# Tuning a minibinder for a cyclic nucleotide-binding domain-containing protein from Actinomycetota

Target sequence: MEDPAVGMSALESMPLFAGVPQHDLQNVLKLGEIRSYEPGGSIVERGDPADALYIILRGVAEVEVGGRQHSMKQGEFFGEMGVITGKKRTATVTATERVDALRIGAQELENFLLHQPQVTLAMMKSLVERLREVQARIDAWAGVW

Starting binder: MSRAARRAADERRLRRMLRELKRAIARDYDALADPDIDEEERDRLEQEVIRRAERLARAQREVRRRYR

This is the structural model for those sequences.
Amino acid sequence: MEDPAVGMSALESMPLFAGVPQHDLQNVLKLGEIRSYEPGGSIVERGDPADALYIILRGVAEVEVGGRQHSMKQGEFFGEMGVITGKKRTATVTATERVDALRIGAQELENFLLHQPQVTLAMMKSLVERLREVQARIDAWAGVW
Amino acid sequence: MSRAARRAADERRLRRMLRELKRAIARDYDALADPDIDEEERDRLEQEVIRRAERLARAQREVRRRYR
């Protein structure tokens, strides 16, 4: 990532960070490590230990959930469930074009959440909603008969 | 008790609350695989996560005020 404004634009676009001052968002960008992936490269693989959250700063990735492919783009994040629950990765996330992603390790995420109450609450609400969506897909699959 | 000791105790409390929140999320996650769980129990698990997140956020703000 050669342009820090692109990383900031990605963070500013996230509902997760709504209401977070720009100064604190700059600290989020410094909190992690930016990694780049070529098309076809795996960012995380199913079955791997979940040791980090990823935020897409640039590019597009995709994941298969419940037999469906879902695209993820700038400003979307993933991997938080495993970090928070201690479960292994449940899906493989693959870059479909060049991706720059901010990787935030589990301990760094915990320390950040302890000092950002609005982000903590927003992330937990997002997690609950994501779990409801997964459950609804499981229920629909079982009723395909 | 020194200011540093009070701050350390507050940080330990916040970390404990976060661990409890993580456990609540893990229970909600595990419910995805439970064939006996009904919608009422799922709602209860979800509300527990939100309630704990709200309590943690309130505690975080209170600690921040105390030391700033």

Every structure and binding effect here comes from computation, not experiment.

## Trial 1: binder positions 18 and 60

Up, down or flat: predicted binding with phenylalanine in place of Leu18 and methionine in place of Gln60?

Prediction: Up, by a lot. Phe18, on the first helix, keeps leucine's contacts with the target's Glu110 and Leu114 and adds Leu113. Met60, on the second, gives up hydrogen bonds to the target's backbone but stays against Leu114 and Pro117 and reaches Thr120. Either or both may fit this greasy patch better. The pair enters the parent sequence, the best design so far.

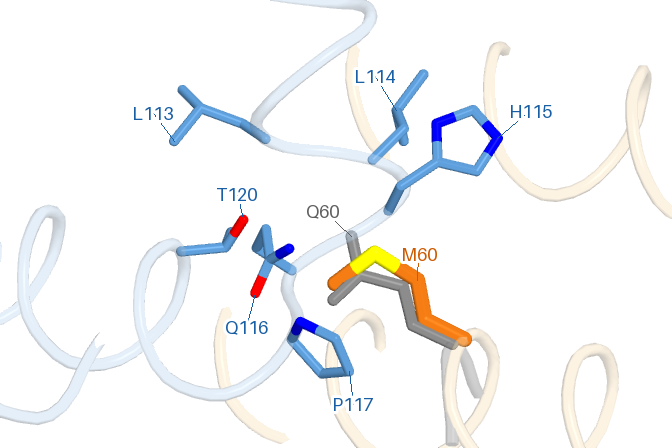
Methionine in place of Gln60 near the target's Leu114, Pro117 and Thr120, with the old side chain gray, the new one orange and target residues blue. The close-ups each come from a single predicted structure, whose polar contacts are dashed; a bond that most other predictions lack is treated as absent in the text.

## Trial 2: binder positions 14 and 32

Suppose the binder had tyrosine in place of Leu14 and glutamine in place of Leu32. Would its predicted binding be poorer?

Prediction: Yes, much poorer. Either residue at 14 only grazes the target's Leu114. Leu32 rests against the target's Val134 and Gln135, whereas polar Gln32 merely brushes Leu131, so lost hydrophobic contact is a plausible cause. The parent sequence stands.

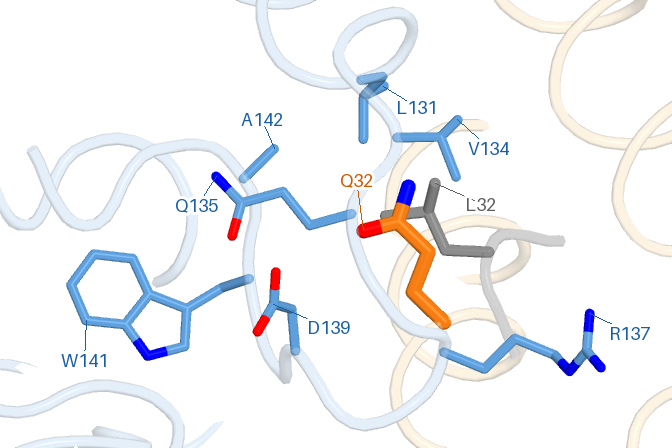
Glutamine in place of Leu32, with the target's Leu131, Val134 and Gln135.

## Trial 3: binder positions 18 and 42

Good or bad for predicted binding: valine in place of Phe18 and lysine in place of Arg42?

Prediction: Very bad. No reliable binding pose emerges, and the pair is dropped. Valine may be too short to replace Phe18 against the target's Glu110, Leu113 and Leu114. Arg42 has only glancing contacts in this parent, though its mutation could contribute.

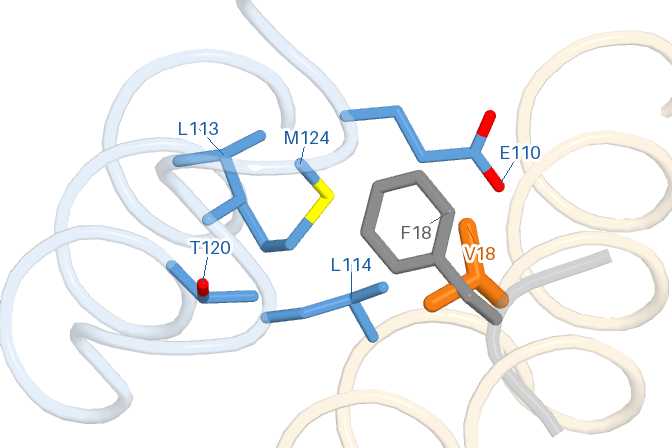
Valine in place of Phe18, with the target's Glu110, Leu113 and Leu114.

## Trial 4: binder positions 54 and 57

Do arginine in place of Glu54 and serine in place of Ala57 improve predicted binding, or are they a liability?

Prediction: Neither; they're neutral. Arg54 loses glutamate's contact with the target's Leu121 and brings a positive charge near its Lys125. Ser57 stays against the target's Pro117 and adds a hydrogen bond to its backbone. The effects may cancel, and neither mutation is kept.

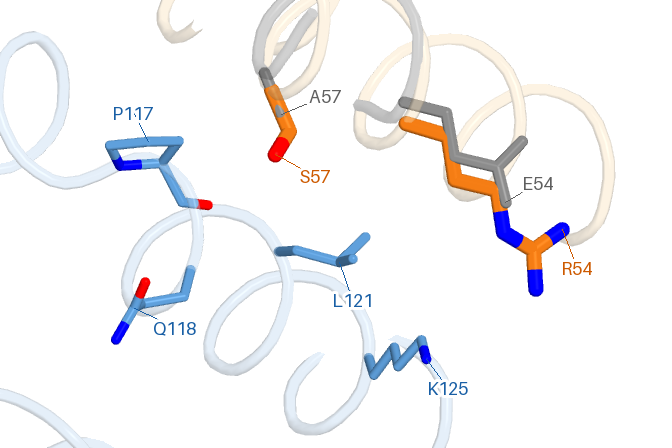
Arginine in place of Glu54 and serine in place of Ala57, with the target's Pro117, Leu121 and Lys125.

## Trial 5: binder positions 32 and 33

Up, down or flat: predicted binding after putting valine in place of Leu32 and tyrosine in place of Ala33?

Prediction: Up. Val32 retains the target's Val134 and Gln135 and adds Leu131, while Tyr33 reaches Ile138, which alanine does not. Elsewhere, the binder's Glu39 forms a salt bridge with the target's Arg132. Wider hydrophobic coverage may explain the gain, and both mutations join the parent sequence.

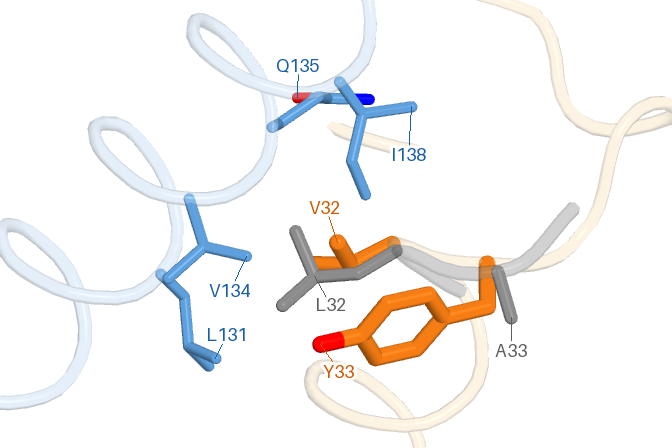
Valine in place of Leu32 and tyrosine in place of Ala33, with the target's Leu131, Val134, Gln135 and Ile138.

## Trial 6: binder positions 15 and 46

Suppose there were glutamate in place of Arg15 and arginine in place of Glu46. Would this be a poorer binder in the model?

Prediction: Yes, a poorer one. Glu15 loses arginine's hydrogen bond to the target's Asn111. Arg46 still touches the target's Val128, but sets a like charge beside Arg132, where glutamate made a salt bridge. The binder's Glu39 and Asp43 lose their bridges to that arginine too. Repulsion probably contributes, and both mutations are discarded.

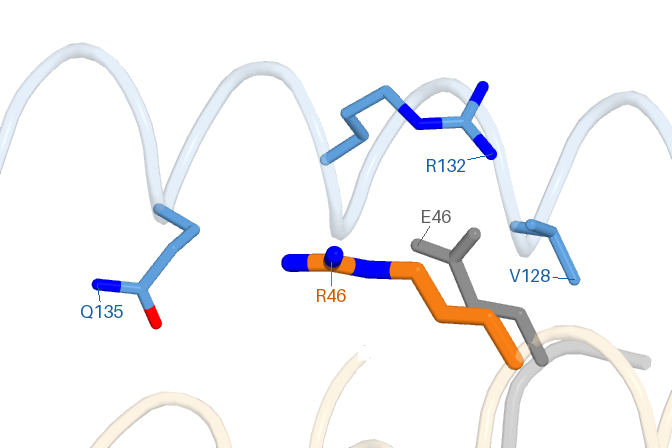
Arginine in place of Glu46, with the target's Val128 and Arg132.

## Trial 7: binder positions 46 and 53

Good or bad for modelled binding: aspartate in place of Glu46 and arginine in place of Ala53?

Prediction: Very bad. The binder cannot be placed with confidence, so the parent stays. Ala53 lies against the target's Met124, where a long, charged side chain may not fit. Aspartate preserves Glu46's charge but might fall short of the target's Val128 and Arg132.

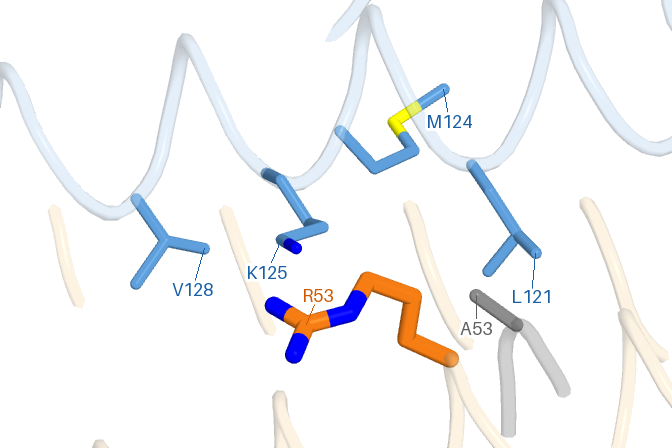
Arginine in place of Ala53, with the target's Leu121, Met124, Lys125 and Val128.

## Trial 8: binder positions 33 and 53

Are glutamine in place of Tyr33 and serine in place of Ala53 expected to help binding, or to be a liability?

Prediction: Neither; they're neutral. Ser53 is small enough to keep alanine's contact with the target's Met124. Gln33 lets go of the target's Ile138, and contacts elsewhere with its Lys125 and Arg132 fade at no evident cost. Tyr33 therefore looks dispensable, although the parent sequence retains it and Ala53.

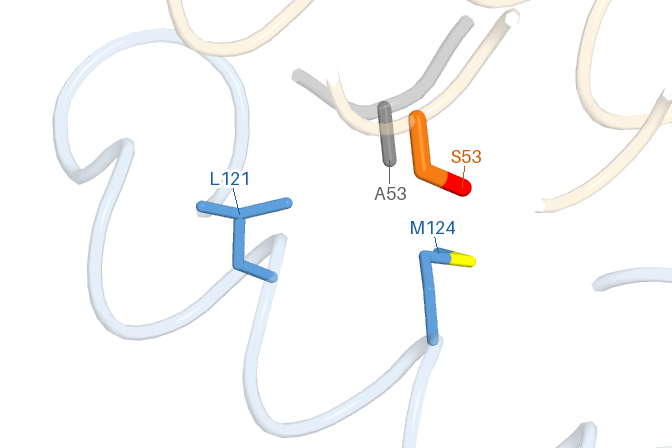
Serine in place of Ala53, with the target's Leu121 and Met124.

## Trial 9: binder positions 43 and 50

Up, down or flat: computed binding with glutamate in place of Asp43 and valine in place of Ile50?

Prediction: Sharply down. Glu43 loses aspartate's salt bridge to the target's Arg132, as does the binder's Glu39, and the shorter Val50 no longer reaches the target's Lys125. Similar losses are tolerated in trial 8, so the contacts don't explain the size of this drop. Neither mutation is kept.

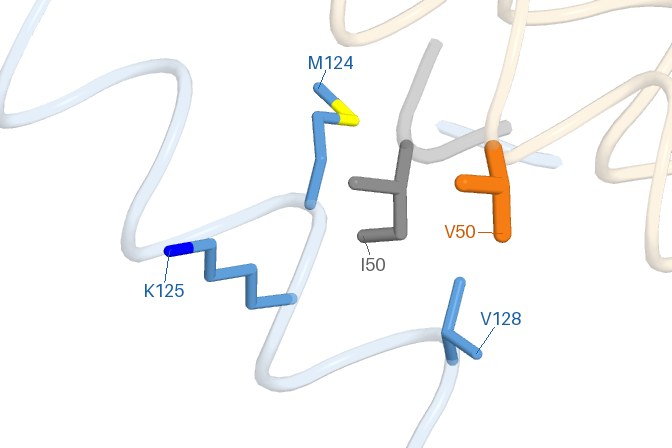
Valine in place of Ile50, with the target's Met124, Lys125 and Val128.

## Trial 10: binder positions 15 and 30

Suppose methionine stood in place of Arg15 and tryptophan in place of Asp30. Would predicted binding suffer?

Prediction: Yes, severely. The model finds no convincing complex, and the parent is unchanged. Arg15 hydrogen-bonds to the target's Asn111, and Asp30 pairs with Lys87 in a target loop. The hydrophobic replacements are poorly suited to those jobs, and either could be responsible.

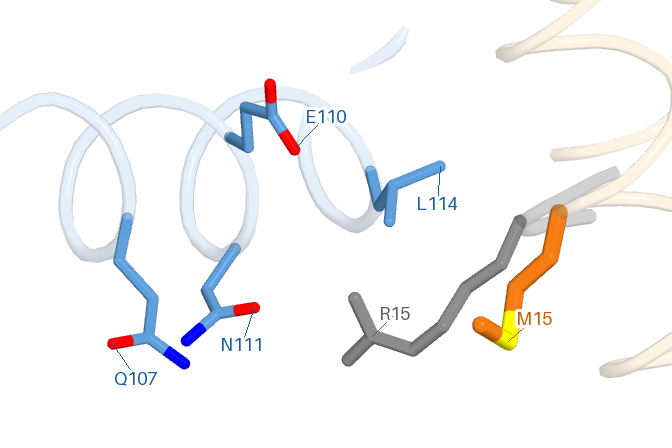
Methionine in place of Arg15, with the target's Glu110, Asn111 and Leu114.

## Trial 11: binder positions 14 and 18

Good or bad for predicted binding: glutamate in place of Leu14 and valine in place of Phe18?

Prediction: Very bad. The pose is too uncertain to read, and the pair is set aside. Leu14 only skims the target's Leu114, while Phe18 sits firmly against it and Leu113. Val18 has now accompanied this result with two different partners, which points toward it without clearing Glu14.

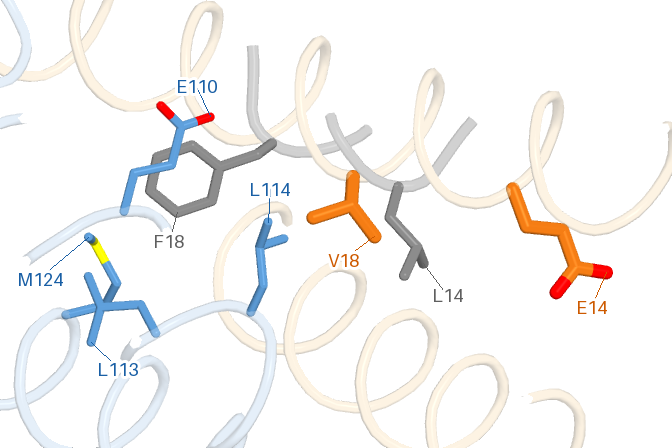
Glutamate in place of Leu14 and valine in place of Phe18, with the target's Glu110, Leu113 and Leu114.

## Trial 12: binder positions 28 and 39

Do threonine in place of Asp28 and arginine in place of Glu39 improve modelled binding, or are they a liability?

Prediction: They improve it. Thr28 touches the target's Leu131 as aspartate does, but an uncharged side chain may suit that hydrophobic neighbor better. The binder's Ile25 also gains the target's Leu127. Arg39 finds no lasting partner, and the bridges from binder positions 39 and 43 to the target's Arg132 vanish, suggesting they are expendable. Both mutations enter the parent sequence.

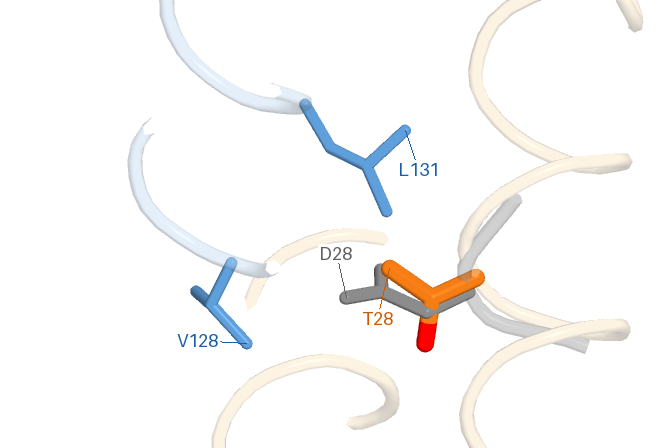
Threonine in place of Asp28, with the target's Val128 and Leu131.

## Trial 13: binder positions 26 and 42

Up, down or flat: predicted binding with glutamate in place of Ala26 and glutamine in place of Arg42?

Prediction: Flat. Glu26 trades a faint contact with the target's Thr85 for a salt bridge to its Lys87, while Gln42 loses arginine's hydrogen bond to the target's Gln135. These may offset each other, or both may matter little. The parent stands.

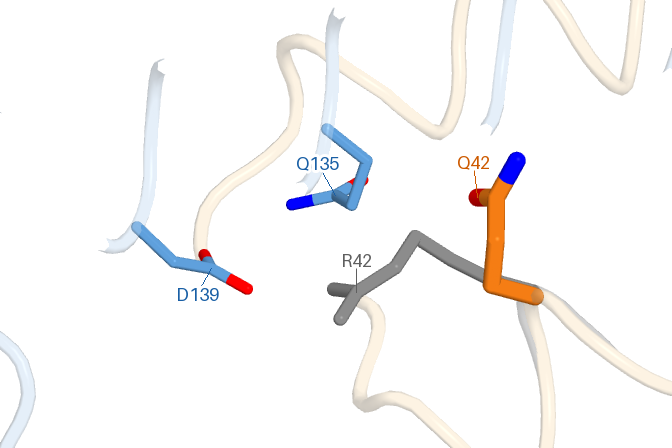
Glutamine in place of Arg42, with the target's Gln135 and Asp139.

## Trial 14: binder positions 25 and 47

Suppose the binder carried alanine in place of Ile25 and aspartate in place of Gln47. Would it be a poorer binder in the model?

Prediction: No, a better one. Ala25 gives up the target's Ile84 and Met124 but keeps Leu127, and neither residue at 47 engages the target. Meanwhile the binder's Val49, Ile50 and Ala53 gain the target's Met124, Val128 and Leu121, respectively. Trimming the first helix may let the second settle closer, though Asp47 could contribute indirectly. Both mutations are carried forward.

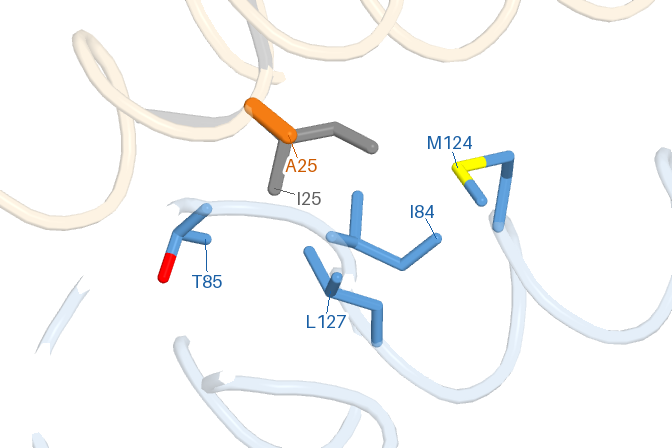
Alanine in place of Ile25, with the target's Ile84, Met124 and Leu127.

## Trial 15: binder positions 26 and 50

Good or bad for computed binding: glycine in place of Ala26 and threonine in place of Ile50?

Prediction: Bad. Thr50 loses isoleucine's contacts with the target's Lys125 and Val128; like valine, it may be too short. Gly26 loosens the contact with the target's Thr85, and glycine also tends to destabilize helices. Neither is adopted.

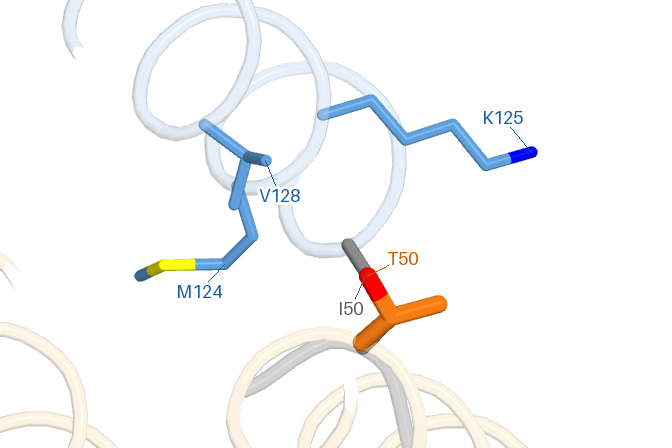
Threonine in place of Ile50, with the target's Met124, Lys125 and Val128.

## Trial 16: binder positions 18 and 64

Do methionine in place of Phe18 and glutamine in place of Arg64 improve predicted binding, or hold it back?

Prediction: Neither; they're neutral. Met18 loses the target's Leu113 but keeps Glu110 and Leu114, so a long hydrophobic side chain may suffice without a ring. Gln64 swaps a light touch on the target's Pro117 for a hydrogen bond to the His115 backbone, which could mask a cost. The parent stays.

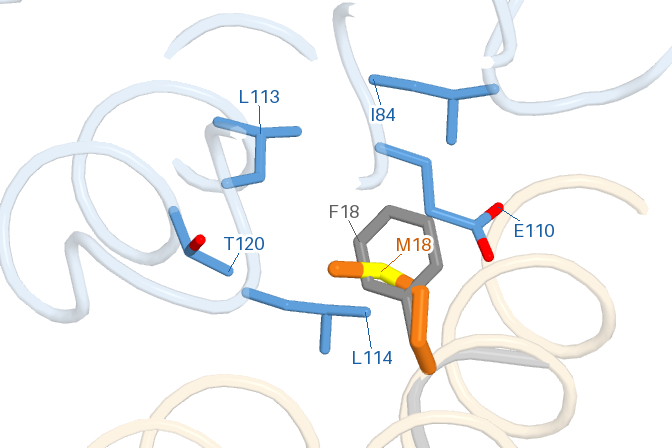
Methionine in place of Phe18, with the target's Glu110, Leu113 and Leu114.

## Trial 17: binder positions 29 and 64

Up, down or flat: modelled binding with phenylalanine in place of Tyr29 and lysine in place of Arg64?

Prediction: Flat. Phe29 keeps tyrosine's contacts with the target's Met81, Lys87, Thr90 and Leu131 and adds Thr85, so the hydroxyl seems unnecessary. Lys64 drops an already marginal contact with the target's Pro117. The pair is not kept.

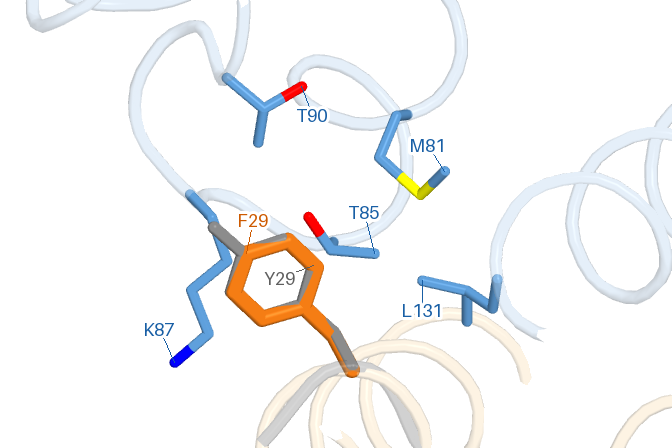
Phenylalanine in place of Tyr29, with the target's Met81, Thr85, Lys87, Thr90 and Leu131.

## Trial 18: binder positions 29 and 42

Suppose there were histidine in place of Tyr29 and glutamine in place of Arg42. Would predicted binding be poorer?

Prediction: No, about as good as before. His29 misses the target's Thr90 but still meets Met81, Lys87 and Leu131, suggesting a smaller ring will do. Gln42 again forgoes the hydrogen bond to the target's Gln135. The parent sequence is unchanged.

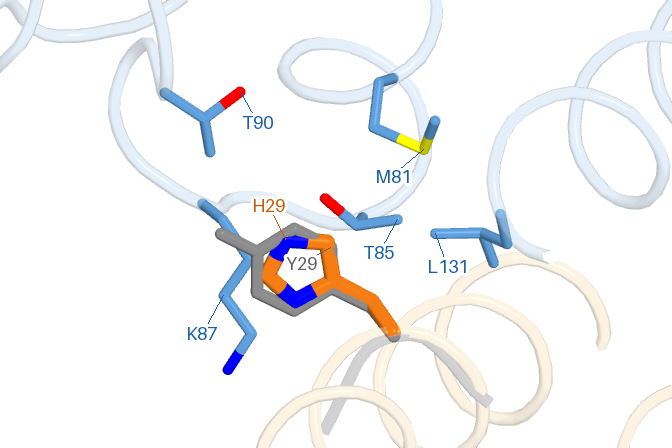
Histidine in place of Tyr29, with the target's Met81, Lys87, Thr90 and Leu131.

## What this target wants from a binder

The best design comes from trial 14. It has a confidently modelled interface and is predicted to bind far better than the start, carrying Phe18, Ala25, Thr28, Val32, Tyr33, Arg39, Asp47 and Met60.

Final binder: MSRAARRAADERRLRRMFRELKRAAARTYDAVYDPDIDREERDRLEDEVIRRAERLARAMREVRRRYR

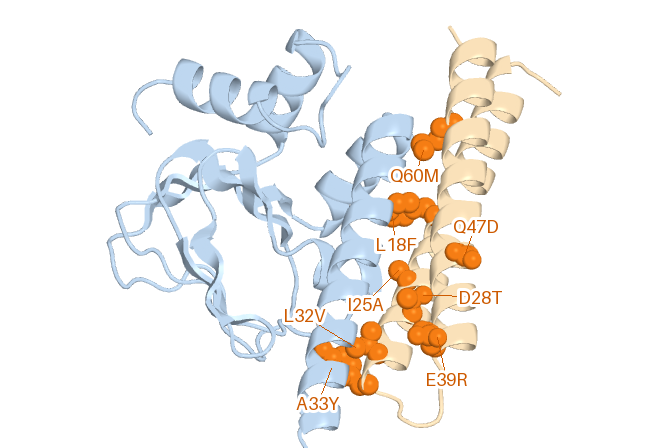
The whole final complex, with the target pale blue, the binder pale orange and side chains that differ from the start as orange spheres.

Mutations come in pairs, so each position's role is an inference. The predictions favor long hydrophobic side chains at binder positions 18 and 60, around the target's Leu114. Along the target helix bearing Met124 and Val128, they favor small residues at binder positions 25 and 53, with isoleucine at 50. Near the target's Leu131, they favor threonine at 28, an aromatic ring at 29 and valine at 32.

Among polar contacts, they support keeping the binder's Arg15, Asp30 and Glu46, facing the target's Asn111, Lys87 and Arg132. Binder positions 33 and 64 look more forgiving, and 42 tolerates glutamine.

The predictions argue against shortening binder residue 50 or putting valine at 18, glutamine at 32, or arginine at 46 or 53. Extra salt bridges or hydrogen bonds do not reliably improve predicted binding, while the gains all accompany a changed hydrophobic fit.